Designing a minibinder against bacterial lactoylglutathione lyase

Target sequence: MRIEHAAIWVKDLERMKEFYETYFGAKANDLYHNEKKDFKSYFLTFDSGCRLELMKKGGIDEAPSQNMTGWAHLAFSTGSKERVNELTETFKNDGFQVVSGPRVTGDGYYESVIEDWEGNLIEITV

Starting binder sequence: GILEALDRMEDKVPAAGRRLARAAKKAKSRAEIVALGRQFYAQMKNSSIPYFKPELAELKRLLELQ

Modelled complex:
Amino acid sequence: MRIEHAAIWVKDLERMKEFYETYFGAKANDLYHNEKKDFKSYFLTFDSGCRLELMKKGGIDEAPSQNMTGWAHLAFSTGSKERVNELTETFKNDGFQVVSGPRVTGDGYYESVIEDWEGNLIEITV
Amino acid sequence: GILEALDRMEDKVPAAGRRLARAAKKAKSRAEIVALGRQFYAQMKNSSIPYFKPELAELKRLLELQ
Repeated sequence: MRIEHAAIWVKDLERMKEFYETYFGAKANDLYHNEKKDFKSYFLTFDSGCRLELMKKGGIDEAPSQNMTGWAHLAFSTGSKERVNELTETFKNDGFQVVSGPRVTGDGYYESVIEDWEGNLIEITV
Repeated sequence: GILEALDRMEDKVPAAGRRLARAAKKAKSRAEIVALGRQFYAQMKNSSIPYFKPELAELKRLLELQ
């Protein structure tokens, strides 16, 4: 058993596709568009691991909240402390909030957490 | 003014900047609006993201007049 993909609702599908392509090396498939359901999606693949599905439809307008149960973040492995530092600084310079780190966590992981365009948490780790 | 520039950028910036722009709309004084505008500018000034560069340049000019 493995995670084949995770999915997120997004408000701005093309900007979020560009975000993962720019910062995480994602490659997108062709746009899926179901006009009857007002639904669009991309599947993003990375160098390894599960795929990420970006989804948009009418009526999805609420921002994420830290006070709700559910998926807390996605975590991306960069392969090194140096790459964690470099990517985190790039995000900070581009105006994305660095929520924590880079630091060694209490359980021994080197990581940072950033907030994306739409308020989703992304963990950047080795 | 500062509020108008921030309003034009609200949907063009990452969520953190958007919260600052929304907070400025709720501000009770001009001093608070200027302070939020300066925080917004400081967060966005080095960004390579192209969506808001003209509006950011206008914000810089307006803040310099304070």

All structures and binding outcomes described here come from computation, and none has been measured experimentally.

1. Problem: The starting binder is the first baseline. What does D to V at position 11 do to it? Solution: Predicted binding is essentially unchanged, and the baseline stays. This helix 1 residue hydrogen bonds to target R15 through its backbone, which valine does too. That may explain why losing the acidic side chain matters little, even though binder Y51 stops resting against target R15.

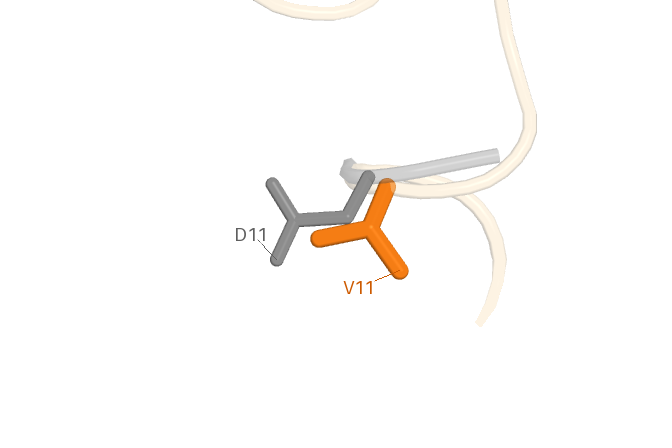
D to V at position 11, with the old side chain gray and the new one orange; target residues, blue in other close-ups, are too distant to appear. Dashes in these pictures mark polar contacts in a single prediction; the text follows the consensus of the predictions, so the two can differ.

2. Problem: How does a variant fare with A to D at position 16 and I to R at position 49? Solution: It suffers a large predicted loss and cannot be placed reliably on the target. In the baseline, loop residue I49 nestles against target D94, F96 and W117, while binder A16 grazes target Q97 and E115. Arginine may suit the aromatic patch poorly, and aspartate may repel E115, but the two effects cannot be separated.

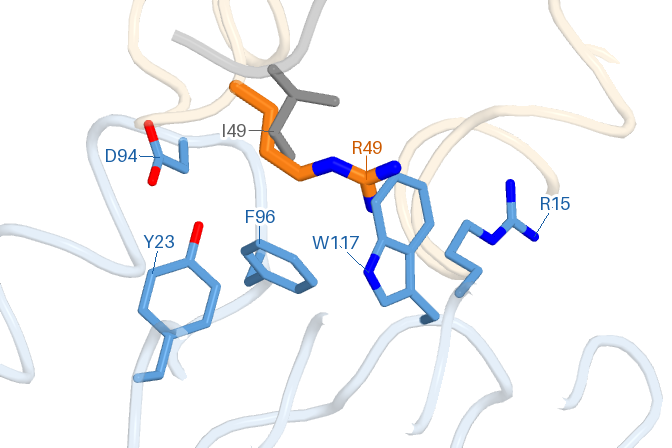
I to R at position 49, overlaid on the baseline pose near target D94, F96 and W117.

3. Problem: What follows from D to S at position 11 with M to F at position 44? Solution: Computed binding goes up, and this variant becomes the baseline. On binder helix 3, F44 lies against target D94 and G95, where methionine reached only G95. S11 gives up the backbone bond to target R15. Binder A16 gains contact with target Q97, binder P14 leaves G95, and binder R18 no longer sits near the like-charged R15. Broader packing and less repulsion could both help, so neither mutation takes sole credit.

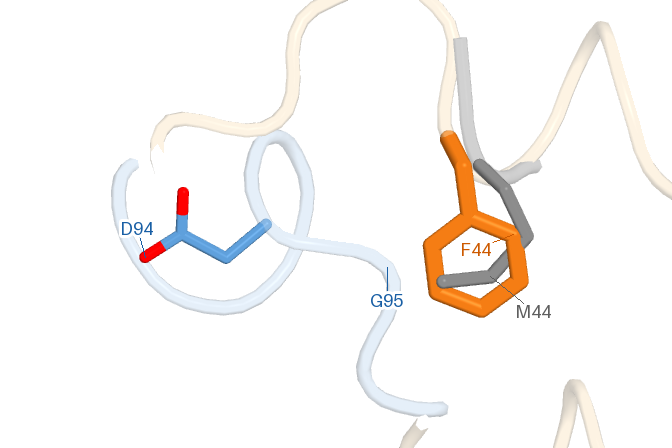
M to F at position 44, beside target D94 and G95.

4. Problem: What is the effect of R to D at position 18 and S to Y at position 48? Solution: The pair is predicted to weaken binding greatly. On binder helix 2, R18 donates a hydrogen bond to the backbone of target W117, which the short aspartate cannot replace. Tyrosine at loop position 48 keeps the backbone bond to target D94 but loses serine's side-chain bond. Binder A16 and F44 also lose contacts, so the cost is probably shared among several sites.

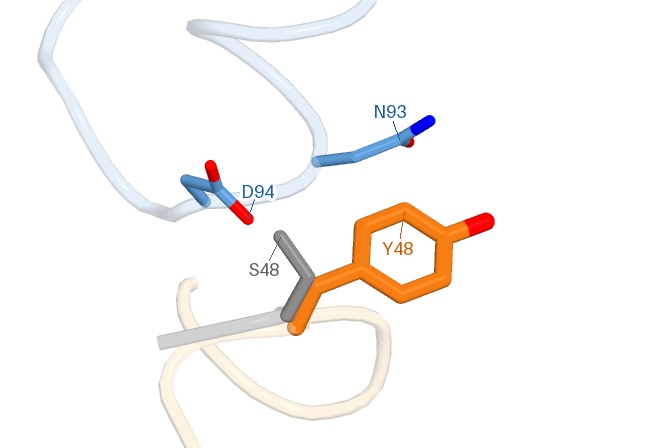
S to Y at position 48, with target N93 and D94.

5. Problem: A variant combines S to D at position 11 with S to T at position 48. How does it compare? Solution: Predicted binding is reduced. The restored aspartate only brushes target R15, and threonine, with its own hydroxyl, preserves both hydrogen bonds to target D94. These contacts do not explain the loss.

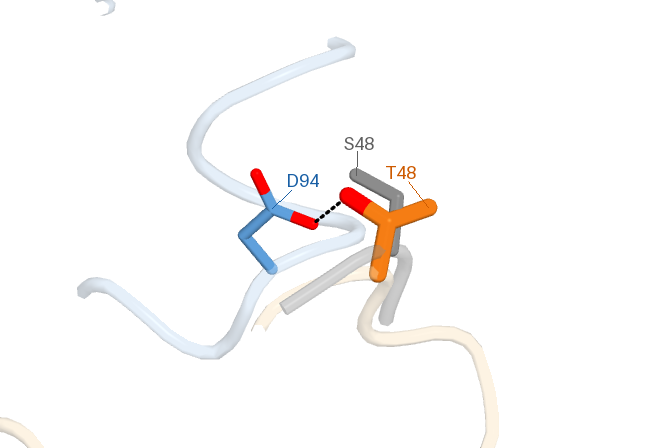
S to T at position 48, next to target D94.

6. Problem: What happens with Q to K at position 43 and Y to K at position 51? Solution: Computed binding goes down sharply. Binder loop residue Y51 hydrogen bonds to target R15 and E18 and lies against target R15 and W117, whereas lysine finds no lasting contact. On binder helix 3, K43 still touches target G95 but loses glutamine's bond to its backbone. Binder S11 gains a backbone bond to R15, but binder R18 moves near that like charge. The missing ring and hydrogen bonds are plausible causes.

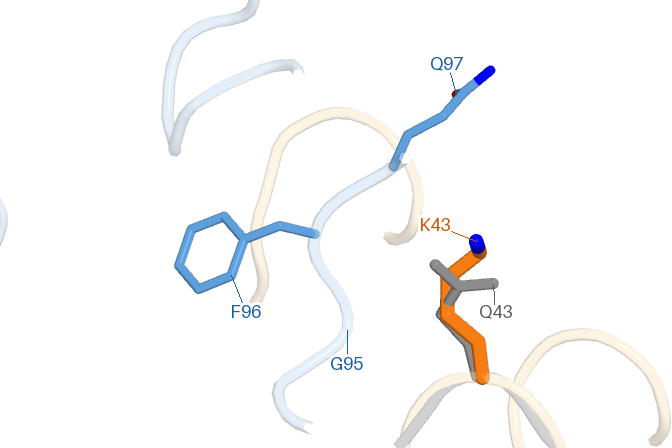
Q to K at position 43, alongside target G95, F96 and Q97.

7. Problem: How does the binder respond to Q to M at position 43 and N to A at position 46? Solution: This variant is expected to be a much weaker binder. Methionine stays against target G95 but has no donor for its backbone. Loop position 46 merely skims target N93 with either side chain. Binder F44, S47 and I49 each lose a contact as well, suggesting a wider loosening to which either mutation could contribute.

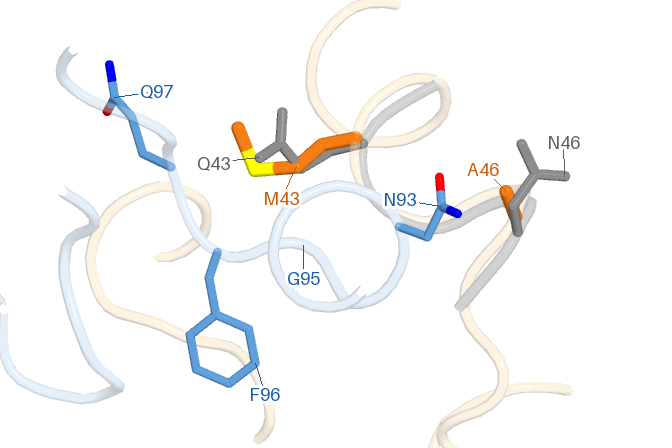
Q to M at position 43 and N to A at position 46, with target N93, G95, F96 and Q97.

8. Problem: What comes of S to D at position 47 together with S to H at position 48? Solution: There is a large predicted loss, and no dependable bound arrangement emerges. In the baseline, S47 hydrogen bonds to the backbones of target N93 and D94, and S48 holds D94 through both backbone and side chain. An added negative charge may repel D94, and histidine may be too bulky for this close approach.

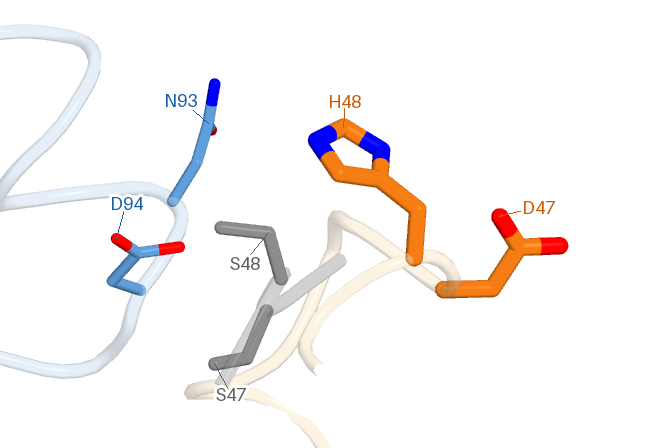
S to D at position 47 and S to H at position 48, overlaid on the baseline pose by target N93 and D94.

9. Problem: Where do R to N at position 18 and Y to Q at position 51 lead? Solution: Predicted binding is greatly reduced. Neither amide keeps a stable hold on the target, so arginine's bond to the target W117 backbone disappears, as do tyrosine's contacts with target R15, E18 and W117. Polarity alone seems insufficient, since asparagine lacks arginine's reach and glutamine lacks tyrosine's broad face.

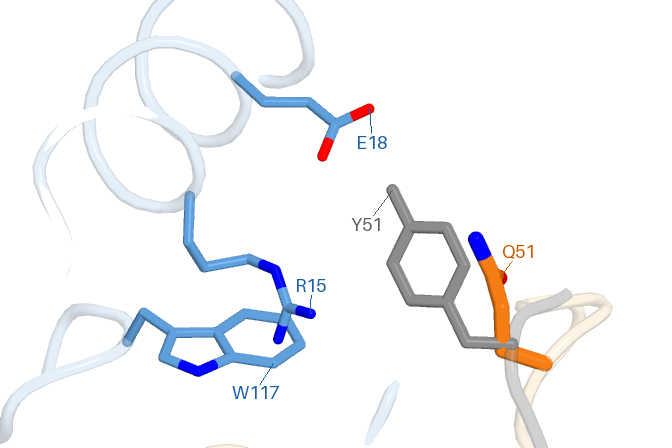
Y to Q at position 51, with target R15, E18 and W117.

10. Problem: What results from P to D at position 14 and S to N at position 48? Solution: Computed binding falls steeply, and the binder's placement becomes uncertain. In the baseline, loop residue P14 sets its nonpolar ring against target F96 and W117. Aspartate would bring charge to that patch and relax the backbone, while asparagine might disturb serine's bonds to target D94. Either could be responsible.

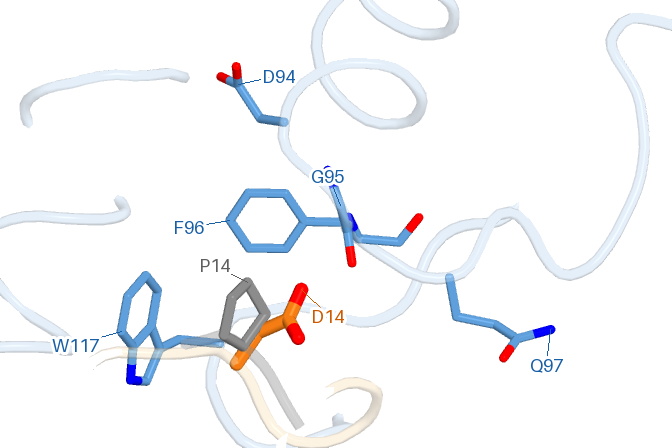
P to D at position 14, superimposed on the baseline pose near target G95, F96 and W117.

11. Problem: How does K to A at position 12 with I to V at position 49 turn out? Solution: It brings a large predicted loss. Position 12, on binder helix 1, has only glancing contact before and after. Valine keeps target D94 but no longer reaches target F96 or W117, and binder F44, S47 and Y51 also shed contacts. Isoleucine's extra carbon may matter for filling this patch, though the variant does not isolate it.

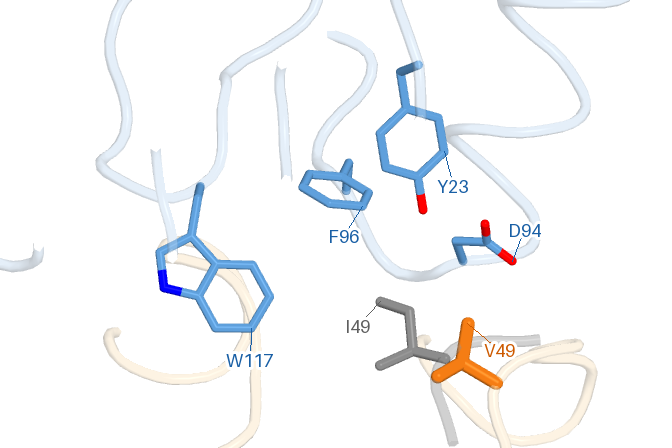
I to V at position 49, among target Y23, D94, F96 and W117.

12. Problem: What does Q to R at position 43 do on its own? Solution: It is predicted to strengthen binding greatly and joins S11 and F44 in a new baseline. Arginine preserves glutamine's packing against target G95 and the hydrogen bond to that backbone, then adds a bond to target Q97. Its length and multiple donors probably let it serve both partners, outweighing the lost contact between binder F44 and target D94.

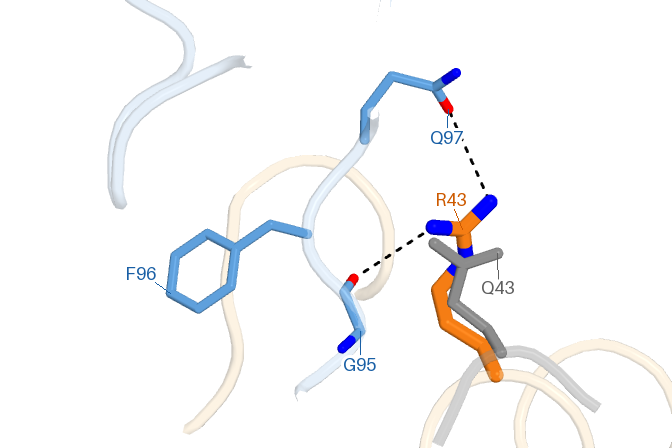
Q to R at position 43, beside target G95, F96 and Q97.

13. Problem: What is the outcome of A to V at position 21 and F to L at position 44? Solution: Predicted binding is much reduced. Position 21, on binder helix 2, has no consistent target contact either way, while leucine lies against target D94 instead of G95. Binder A15 loses target W117 and E118, and binder R43 loses its G95 bond. Binder P14 and A16 gain contacts with G95, and binder R19 with target Q97. The pattern suggests a shift into a poorer fit.

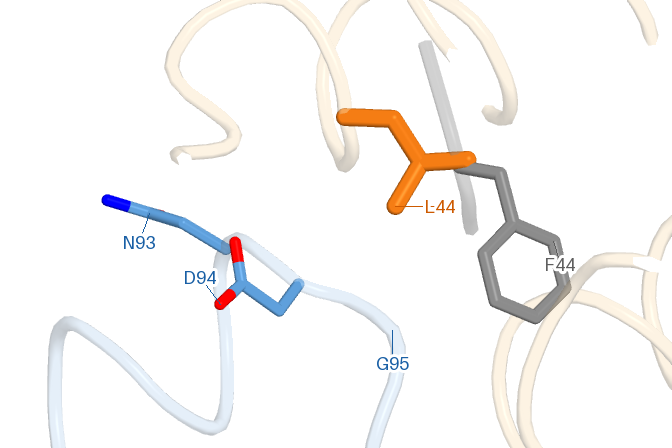
F to L at position 44, with target N93, D94 and G95.

14. Problem: What about F to L at position 44 alone? Solution: Computed binding goes down, though less than when position 21 changes too. Leucine only grazes target D94 and G95, and a new contact between binder P14 and G95 does not compensate. A flat ring probably covers glycine's exposed backbone better than a branched chain does. The comparison also implies that binder V21 adds a cost alongside L44.

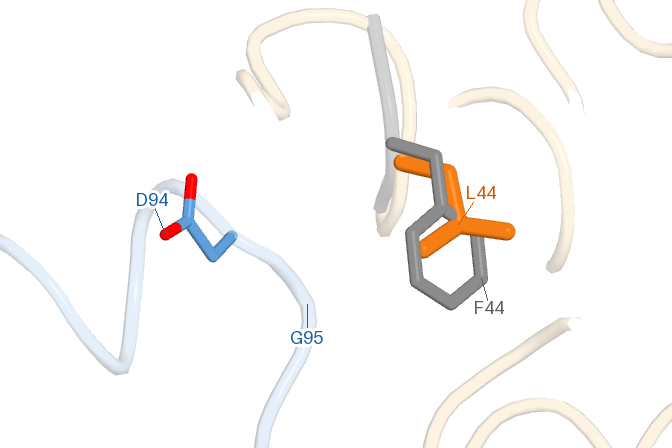
F to L at position 44, near target D94 and G95.

15. Problem: How does V to R at position 13 affect the baseline? Solution: A much weaker binder is expected, with no trustworthy model of the complex. This loop valine makes only marginal contact with target W117, so direct contacts do not account for the result. A long, charged side chain might disrupt the loop that positions binder P14 and A15.

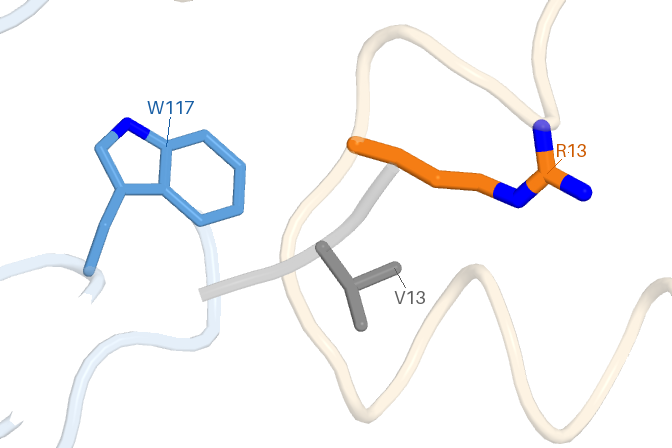
V to R at position 13, overlaid on the baseline pose beside target W117.

16. Problem: What happens when P to G at position 14 accompanies R to L at position 43? Solution: The predicted loss is large, and the variant has no well-defined position on the target. Glycine removes the ring that meets target F96 and W117, and leucine cannot supply arginine's hydrogen bonds to target G95 and Q97. Both may contribute, in unknown shares.

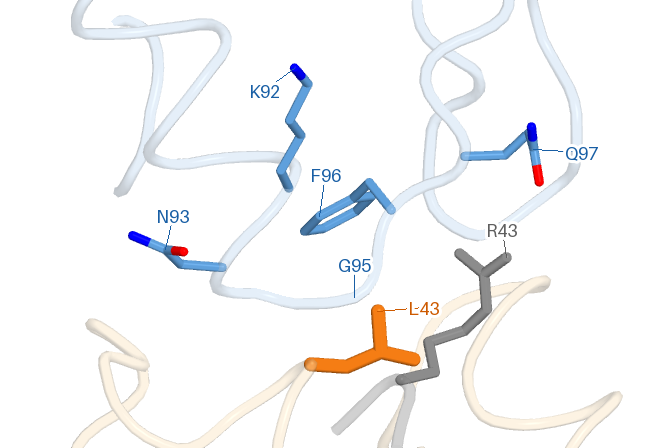
R to L at position 43, superimposed on the baseline pose near target G95, F96 and Q97.

17. Problem: How does a variant with A to S at position 15 and R to K at position 43 compare? Solution: It is predicted to weaken binding severely, leaving the bound geometry unresolved. In the baseline, A15 on helix 2 forms a backbone-to-backbone bond with target W117 and touches target E118. A hydroxyl may fit poorly at such close range, while lysine keeps arginine's charge but lacks its forked set of donors. Neither mutation can be singled out.

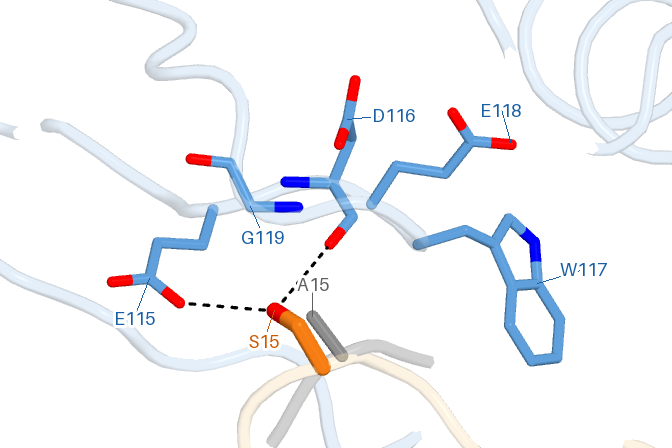
A to S at position 15, overlaid on the baseline pose with target E115 through G119.

The best design overall is variant 12, which carries D to S at position 11, Q to R at position 43 and M to F at position 44. It is predicted to bind far more strongly than the starting binder.

Final binder sequence: GILEALDRMESKVPAAGRRLARAAKKAKSRAEIVALGRQFYARFKNSSIPYFKPELAELKRLLELQ

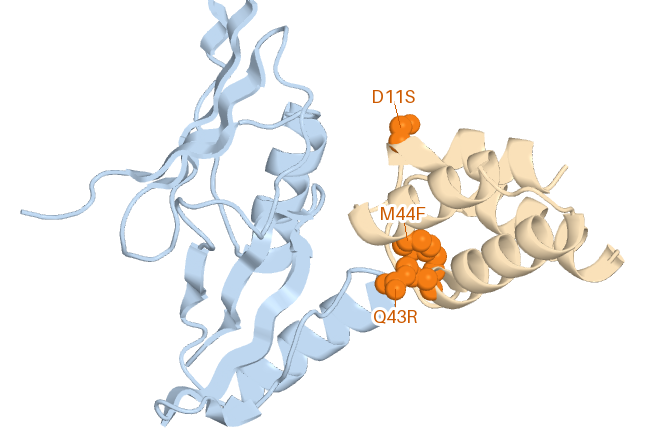
The whole final complex, with the target pale blue, the binder pale orange and the side chains that differ from the start as orange spheres.

The predictions favor a binder that engages the target's N93 to Q97 loop and covers its aromatic F96 and W117. The clearest preferences, each supported by a single mutation, are arginine over glutamine at binder position 43, bridging target G95 and Q97, and phenylalanine over leucine at position 44, covering G95.

Other preferences rest on contacts and paired mutations. Binder P14 and I49 supply nonpolar surfaces for the aromatic patch, and the small binder residues S47 and S48 hydrogen bond around target D94. A compact A15 and a long R18 on the binder meet the target W117 backbone, while binder Y51 offers a ring to target R15 and W117 and a hydroxyl to target E18. Binder R19 forms a salt bridge with target E115, though no variant tests it.

The predictions argue against adding charge at binder positions 13, 14 or 49, enlarging the serines at 47 and 48, shortening the side chains at 18 or 49, and removing the rings at 44 or 51. Similar chemistry is no guarantee, since this surface appears to select for reach and shape as well.